A minibinder for a DUF5063 domain-containing protein

The target was a DUF5063 domain-containing protein from Sphingomonadaceae.

Target sequence: MSEVHPQWHDIEASINGFLSLLSGTSKDSDGRLAKLAMALDSLVWAYNHSSDVEPDTDDVDNPQSDYDLLAKRASEVFPELGYYCDVDPDESIEQKIGVGDAIDDIADIARDLSEVLWLKQNVSENEAVWMFRFGYESHWGRHLHDLRRYLHVVMN

Starting binder: MSEELLEELEEKIEFYRENPDEPSFTLTDKQEEVVDEAVELYENGEKISRKLARAFILVMRGRKRRRR

In silico complex, binder last:
């Protein structure tokens, strides 16, 4: 019988799958977009197959996040991605159309997920799982879904 | 609480208080509890835990994604 790992194993794999895209130097734009789409889908899958946990006490310093570096790396790996029309589906149908930014989406997701990994290493697994789930619900999840919709249009 | 976390917390709480008319996402019950508790503690000069500070910051980061 294969070993059944806690939900963190699947969460960690999905985070590392996404973050590894930013450390590459690939020049194959078609392959990169497909890998990005798969990484985003894996993150959502990991969220949906996770459950709420009680976080532990906080007793260590906050991780350092470098949004500017992450955005720079994202623009280098995905130079073909750009701005898109953005609306909030739970606002008035007469809302003004906003502007989404795919590079910002990638950088924001990467920043939040890097902080989740830091919490696993420096606080606890429960704290990391809690923050992964709360972050999806509150911040990086919306970036992901807006980005994923744009990516579908770009790829097809 | 690290100096970077405290600075971001104070920046985002002050931004929230100064921009009561800014459009925002409809908050879930969990998010509303986080925001209400953090703001109440801040206004009373009481300590905000690291857990609460990080959760509040995530909610506020979600609001900044909305562009005008």
């Amino acid at each position: 019988m294969s070993e059944v790992h806690p939900q963190w194993h699947d969460i960690e794999a999905s985070i590392n799958g996404f973050l590894s895209l930013l450390s590459g130097t690939s020049k194959d734009s078609d392959g990169r977009l497909a890998k990005l789409a798969m990484a985003l889908d894996s993150l959502v899958w990991a969220y949906n197959h996770s459950s709420d946990v009680e976080p532990d006490t906080d007793d260590v310093d906050n991780p350092q996040s470098d949004y500017d570096l992450l955005a720079k790396r994202a623009s280098e790996v995905f130079p073909e991605l750009g701005y898109y029309c953005d609306v909030d589906p739970d606002e008035s149908i007469e809302q003004k159309i906003g502007v989404g930014d795919a590079i910002d989406d990638i950088a924001d997701i990467a920043r939040d997920l890097s902080e989740v990994l830091w919490l696993k290493q420096n606080v606890s697994e429960n704290e990391a799982v809690w923050m992964f789930r709360f972050g999806y619900e509150s911040h990086w999840g919306r970036h992901l879904h807006d980005l994923r919709r744009y990516l579908h249009v770009v790829m097809n | 609480m690290s100096e970077e976390l405290l600075e971001e917390l104070e920046e985002k709480i002050e931004f929230y208080r100064e921009n009561p008319d800014e459009p925002s996402f409809t908050l879930t019950d969990k998010q509303e509890e986080v925001v209400d508790e953090a703001v109440e503690l801040y206004e009373n000069g009481e300590k905000i835990s690291r857990k609460l500070a990080r959760a509040f910051i995530l909610v506020m980061r979600g609001r900044k994604r909305r562009r005008r």

Nothing was tested at the bench; all structures and effects on binding are a model's predictions.

The first trial made the substitution Lys30→His in the binder's second helix. The lysine had formed salt bridges with the target's Asp52 and Glu137 and lain against its Phe134. The predicted effect was strongly negative, and the starting binder remained the working design. The variant could not be placed reliably on the target. Histidine, shorter and mostly uncharged, probably could not serve the two carboxylates.

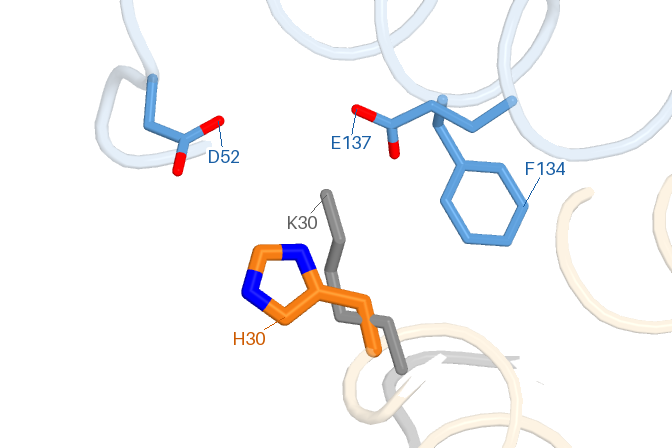
Lys30→His, with the old side chain gray, the new one orange, and the target's Asp52, Phe134 and Glu137 blue. Each close-up shows one of several predicted models, with close polar atoms joined by dashes; some don't hold up in repeat predictions, and the text doesn't count them.

Glu4→Ala shortened a first-helix residue that rested on the target's Gln64. The variant scored level with the working design and was not kept. Alanine still touched Gln64, suggesting that the carboxylate had contributed little.

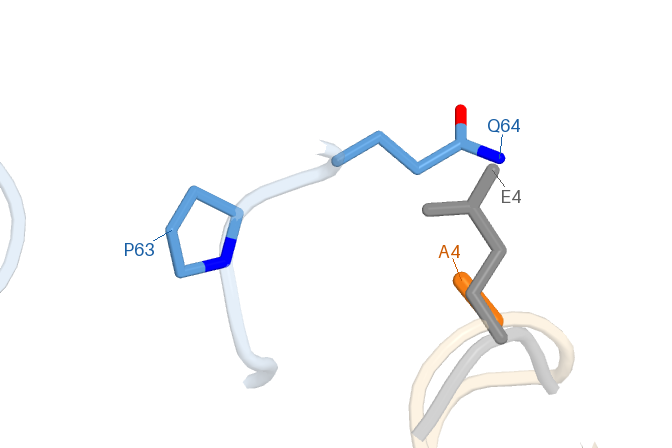
Glu4→Ala beside the target's Pro63 and Gln64.

Arg67→Pro altered the binder's basic tail, where the arginine paired with the target's Asp104. Predicted binding was essentially unchanged, and arginine stayed. Proline only grazed the target's Lys96, while the binder's Lys64 found a salt bridge with the target's Asp88. One tail charge may have substituted for another.

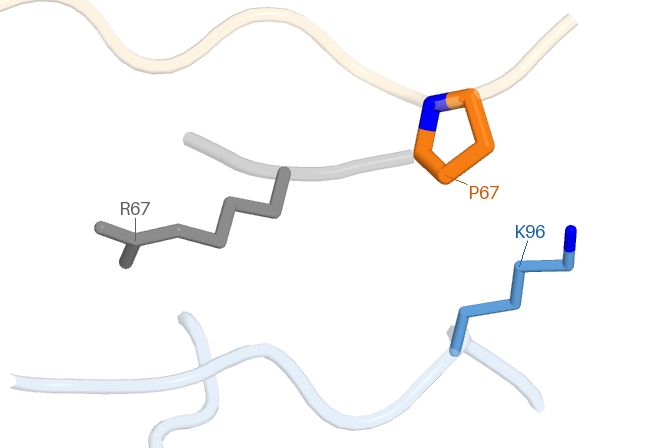
Arg67→Pro near the target's Lys96, with the old binder superimposed on the new pose.

Arg50→Gln/Lys51→Arg changed the start of the third helix. Arg50 had hydrogen-bonded to the backbone of the target's Val60 and Asp61 and formed a salt bridge with Asp61. Lys51 had lain against the target's Pro55 and Trp130, its backbone bonded to Asp58. The modelled interaction got stronger, and this became the working design. Gln50 hydrogen-bonded to the target's Asp61 and, through its backbone, to Asp59. Arg51 kept the Pro55 and Trp130 contacts, bonded to the backbone of Asp56 and gained a salt bridge with Glu127. Arginine's longer reach plausibly helped, but the two substitutions were not separated.

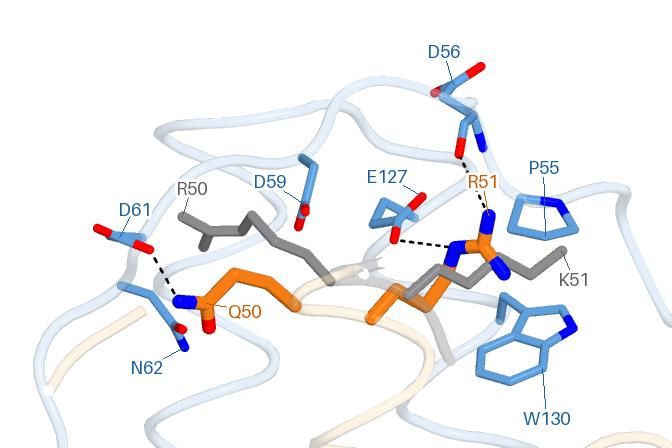
Arg50→Gln/Lys51→Arg among the target's Pro55, Asp56, Asp59, Asp61, Glu127 and Trp130.

Met1→Gln/Arg68→Ala changed both ends of the binder. The backbone of Met1 had bonded to the target's Asp61, and Arg68 had brushed its Val99. The pair scored below the working design and was dropped. Gln1 lay against the target's Pro63, and Ala68 made no lasting contact. Losing a positive charge near an acidic target could have mattered, though neither substitution could be blamed individually.

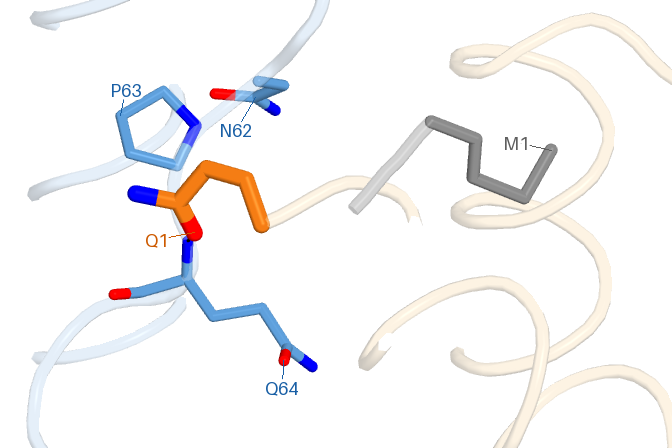
Met1→Gln near the target's Asn62, Pro63 and Gln64, with the old binder overlaid on the new pose.

Ser49→Asp came just before the third helix, where serine lightly touched the target's Asp59. This variant was predicted to bind more weakly and was discarded. The new aspartate pressed against Asp59, and the binder's Arg54 lost its hydrogen bond to the backbone of the target's Asn62. A carboxylate was probably unwelcome beside such an aspartate-rich loop.

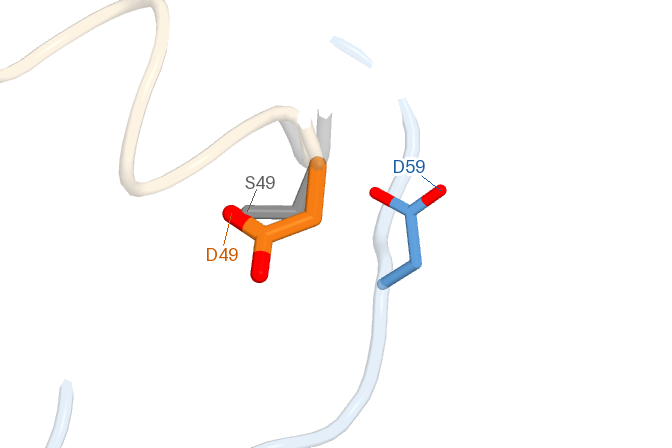
Ser49→Asp next to the target's Asp59.

Lys30→Phe put an aromatic ring in place of the lysine bridging the target's Asp52 and Glu137. The modelled interaction became much weaker, so lysine stayed. The ring settled against the target's Trp130 and Phe134, but both salt bridges were gone, and the binder's Gln31 and Arg54 lost contacts. Aromatic packing apparently could not replace the charge pairing.

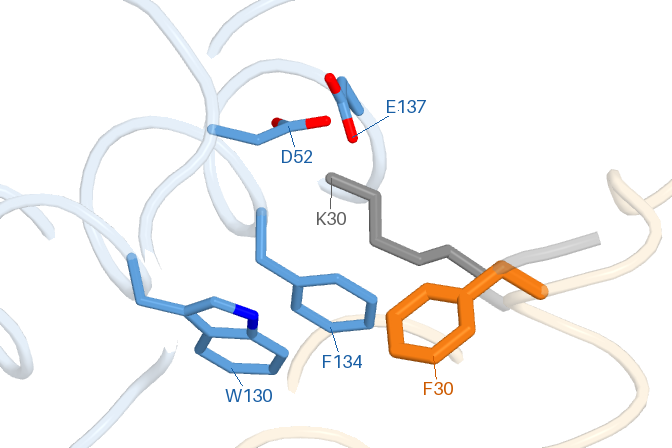
Lys30→Phe with the target's Asp52, Trp130, Phe134 and Glu137.

Arg65→Tyr replaced a tail residue that had no persistent contact with the target. The predicted effect was neutral, and the working design stood. Tyrosine found no partner either, consistent with a position outside the interface.

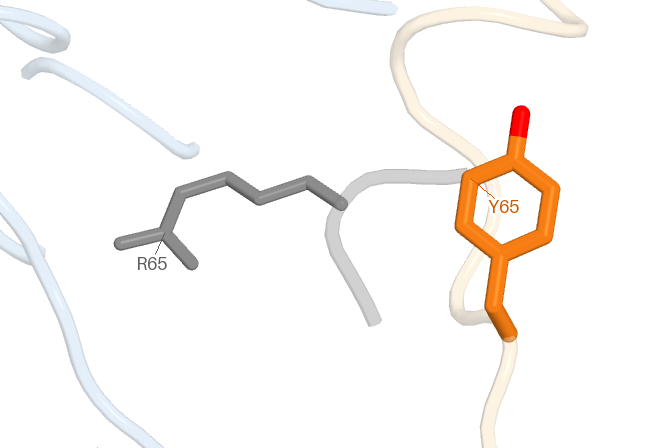
Arg65→Tyr, with the old binder superimposed on the new pose and no target residue close enough to draw.

Leu5→Ile/Lys30→Glu altered a leucine that skimmed the target's Gln64 and the lysine paired with its Asp52 and Glu137. The predicted effect was negative, and both were set aside. Ile5 remained marginal, brushing the target's Asn62 and Gln64. Glu30 lay on Phe134 but brought its negative charge close to Glu137. The charge reversal was the likelier cause, although it was not tried alone.

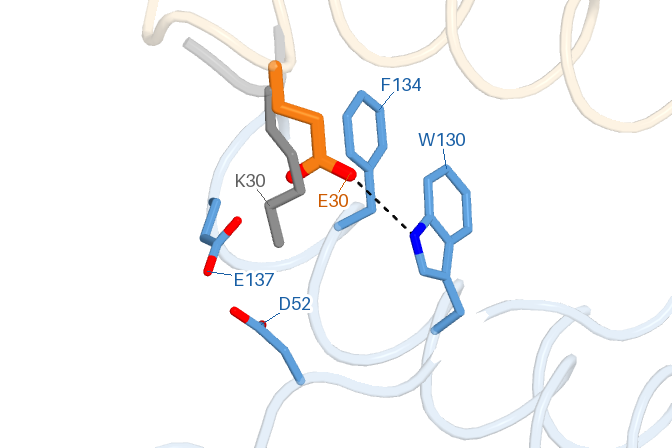
Lys30→Glu with the target's Asp52, Trp130, Phe134 and Glu137.

Leu58→Pro fell within the third helix, where leucine nestled against the target's Phe134 and His139. The variant scored far below the working design and was rejected. No dependable bound arrangement emerged. Proline lacks the amide hydrogen needed for helical hydrogen bonding, so it probably distorted the helix as well as removing a hydrophobic contact.

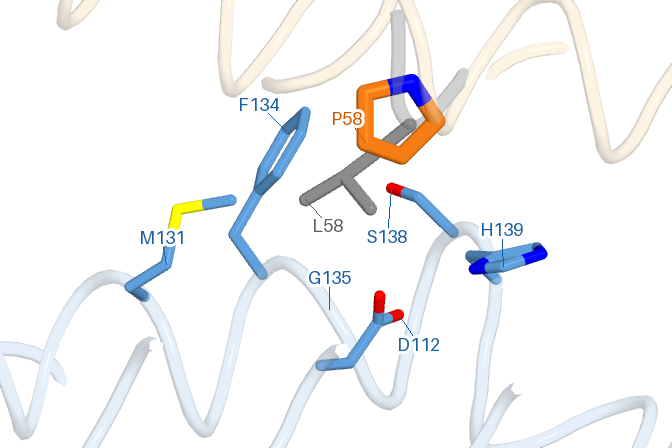
Leu58→Pro near the target's Met131, Phe134, Ser138 and His139.

Ala55→Leu enlarged a residue on the same helical face, in contact with the target's Trp130 and Phe134. The variant was predicted to bind more tightly and became the working design. Leucine kept both aromatic partners and also reached the target's Met131, probably filling hydrophobic space that a methyl group had left open. Nearby, the binder's Arg51 shifted from the target's Pro55 and Asp56 toward Thr57 and Asp59.

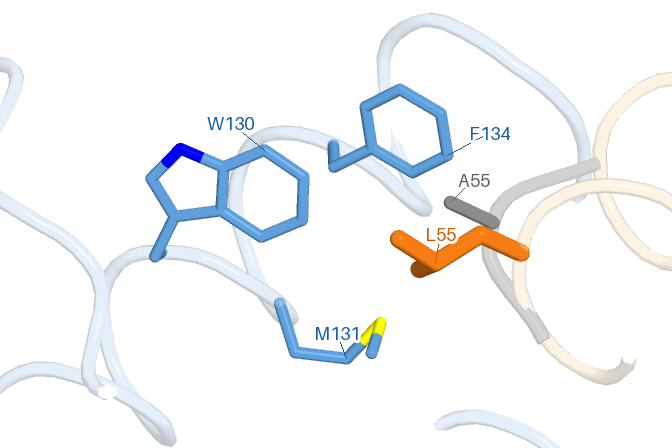
Ala55→Leu against the target's Trp130, Met131 and Phe134.

Pro20→Arg changed a binder loop residue that had no regular partner on the target. It scored above the working design and was carried forward. Arginine made no stable contact either, so the contacts did not explain the gain. Long-range attraction to the acidic target or a change in the loop's shape were possibilities.

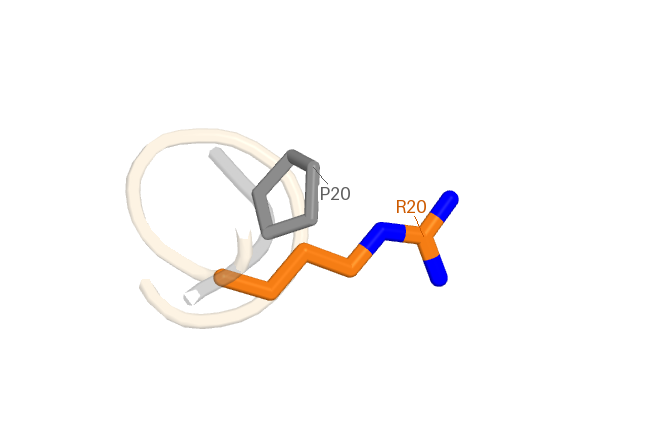
Pro20→Arg, with no target residue near enough to be shown.

Lys30→Arg exchanged one basic side chain for another at the site touching the target's Asp52, Glu137 and Phe134. The modelled interaction held about steady, and lysine was retained. Arginine kept the Asp52 salt bridge and the Phe134 contact, lost the bridge to Glu137 and added packing against Trp130. Either long, positive side chain seemed to suit this site.

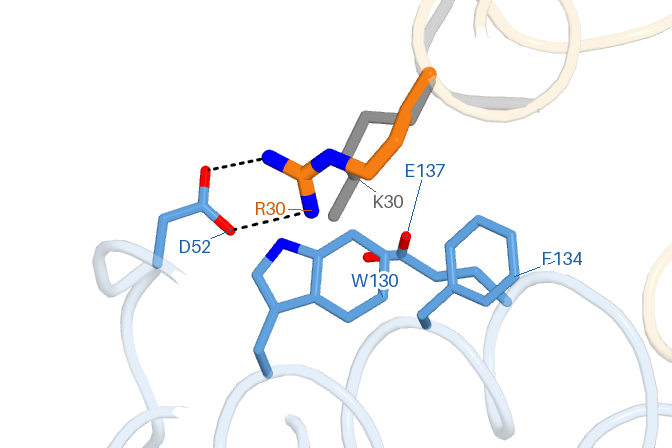
Lys30→Arg with the target's Asp52, Trp130, Phe134 and Glu137.

Gln31→Phe replaced a glutamine that lay on the target's Phe134 and hydrogen-bonded to Ser138 and the backbone of Glu137. Weaker binding was predicted, and glutamine stayed. The ring touched all three residues but could form neither hydrogen bond, and the binder's Lys30 lost its bridge to the target's Asp52. The site appeared to need polar bonding as well as shape.

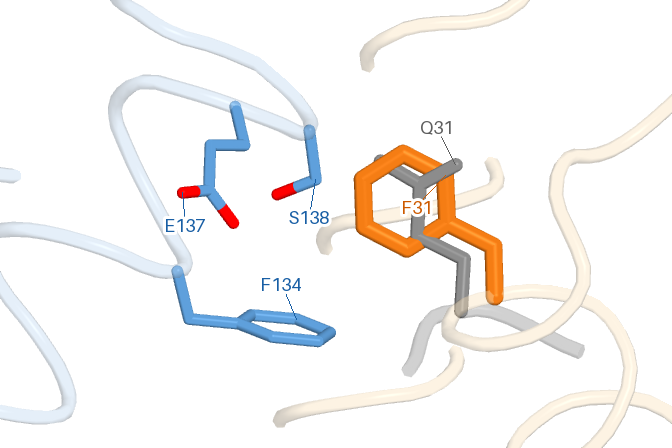
Gln31→Phe beside the target's Phe134, Glu137 and Ser138.

Gly62→Ala added a methyl group near the end of the third helix, where the glycine backbone bonded to the target's Arg142. The modelled interaction got weaker, and the substitution was dropped. Alanine touched the target's His139, and the bond to Arg142 disappeared. Even a methyl group may have hindered the backbone's close approach.

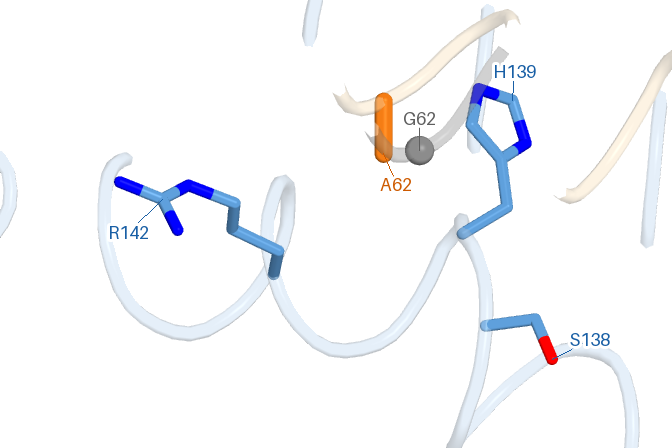
Gly62→Ala near the target's Ser138, His139 and Arg142.

Arg51→Gln replaced the arginine that lay on the target's Thr57, bonded through its backbone to Asp59 and formed a salt bridge with Glu127. The variant was predicted to bind much more weakly, so arginine remained. Glutamine hydrogen-bonded to Glu127 but lost the other two contacts. A shorter, neutral side chain was probably a poor match between that glutamate and the acidic loop.

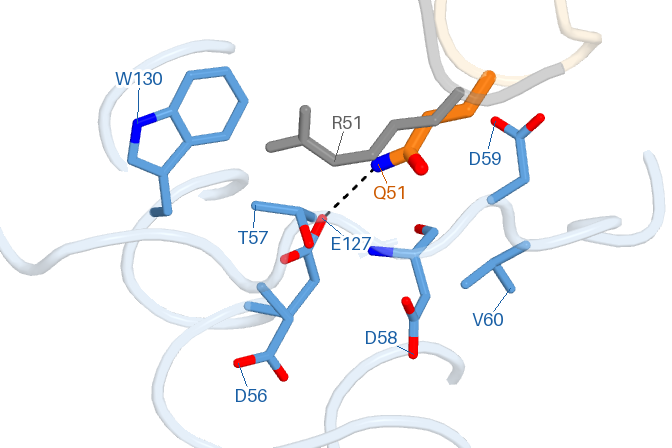
Arg51→Gln among the target's Thr57, Asp59, Glu127 and Trp130.

Lys30→His/Arg67→His replaced the lysine engaging the target's Asp52, Glu137 and Phe134, along with a tail arginine that by then had no consistent contact. The pair scored below the working design and was not adopted. His30 only brushed Asp52 and Phe134, and His67 found no partner. The lost salt bridges were the likely cause, in keeping with the first trial, although this time the variant still took up a bound pose.

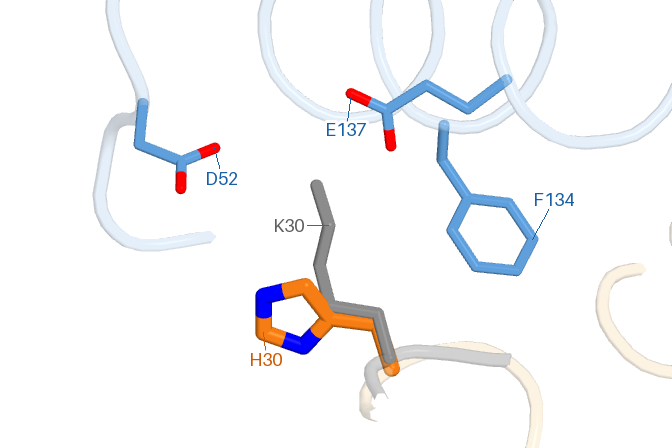
Lys30→His with the target's Asp52, Phe134 and Glu137.

The best design overall carried Pro20→Arg/Arg50→Gln/Lys51→Arg/Ala55→Leu. It scored far above the starting binder, and its interface was modelled with confidence.

Final binder: MSEELLEELEEKIEFYRENRDEPSFTLTDKQEEVVDEAVELYENGEKISQRLARLFILVMRGRKRRRR

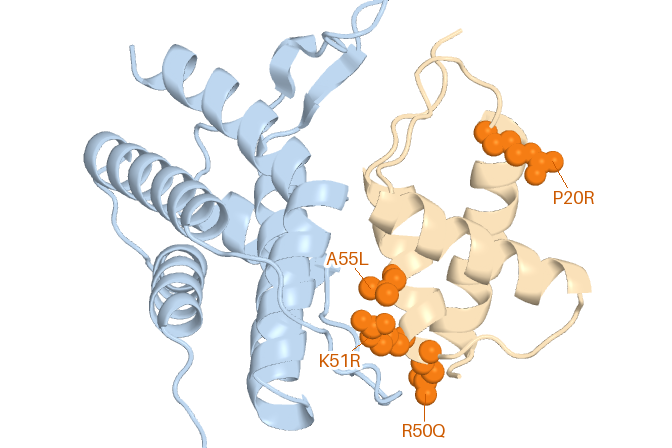
The final complex, with the target pale blue, the binder pale orange and the side chains that differ from the start as orange spheres.

The predictions favored a hydrophobic center bordered by positive and polar groups. The binder's Val34, Leu55, Leu58 and Val59 covered the target's Phe134, and leucine did better than alanine at position 55, reaching Met131 as well as Trp130. Around this center, the target's acidic residues favored lysine or arginine at binder position 30, near Asp52 and Glu137, and arginine at position 51, facing Glu127, accompanied by Gln50. The binder's Gln31 supplied hydrogen bonds to the target's Glu137 and Ser138, and Gly62 let the backbone meet Arg142. Arginine was preferred to proline at position 20 for unclear reasons, while binder positions 4, 65 and 67 tolerated the single substitutions tried. The predictions argued against acidic side chains beside the target's carboxylates, neutral residues at binder positions 30 and 51, an aromatic ring at 31, added bulk at 62 and proline within the third helix.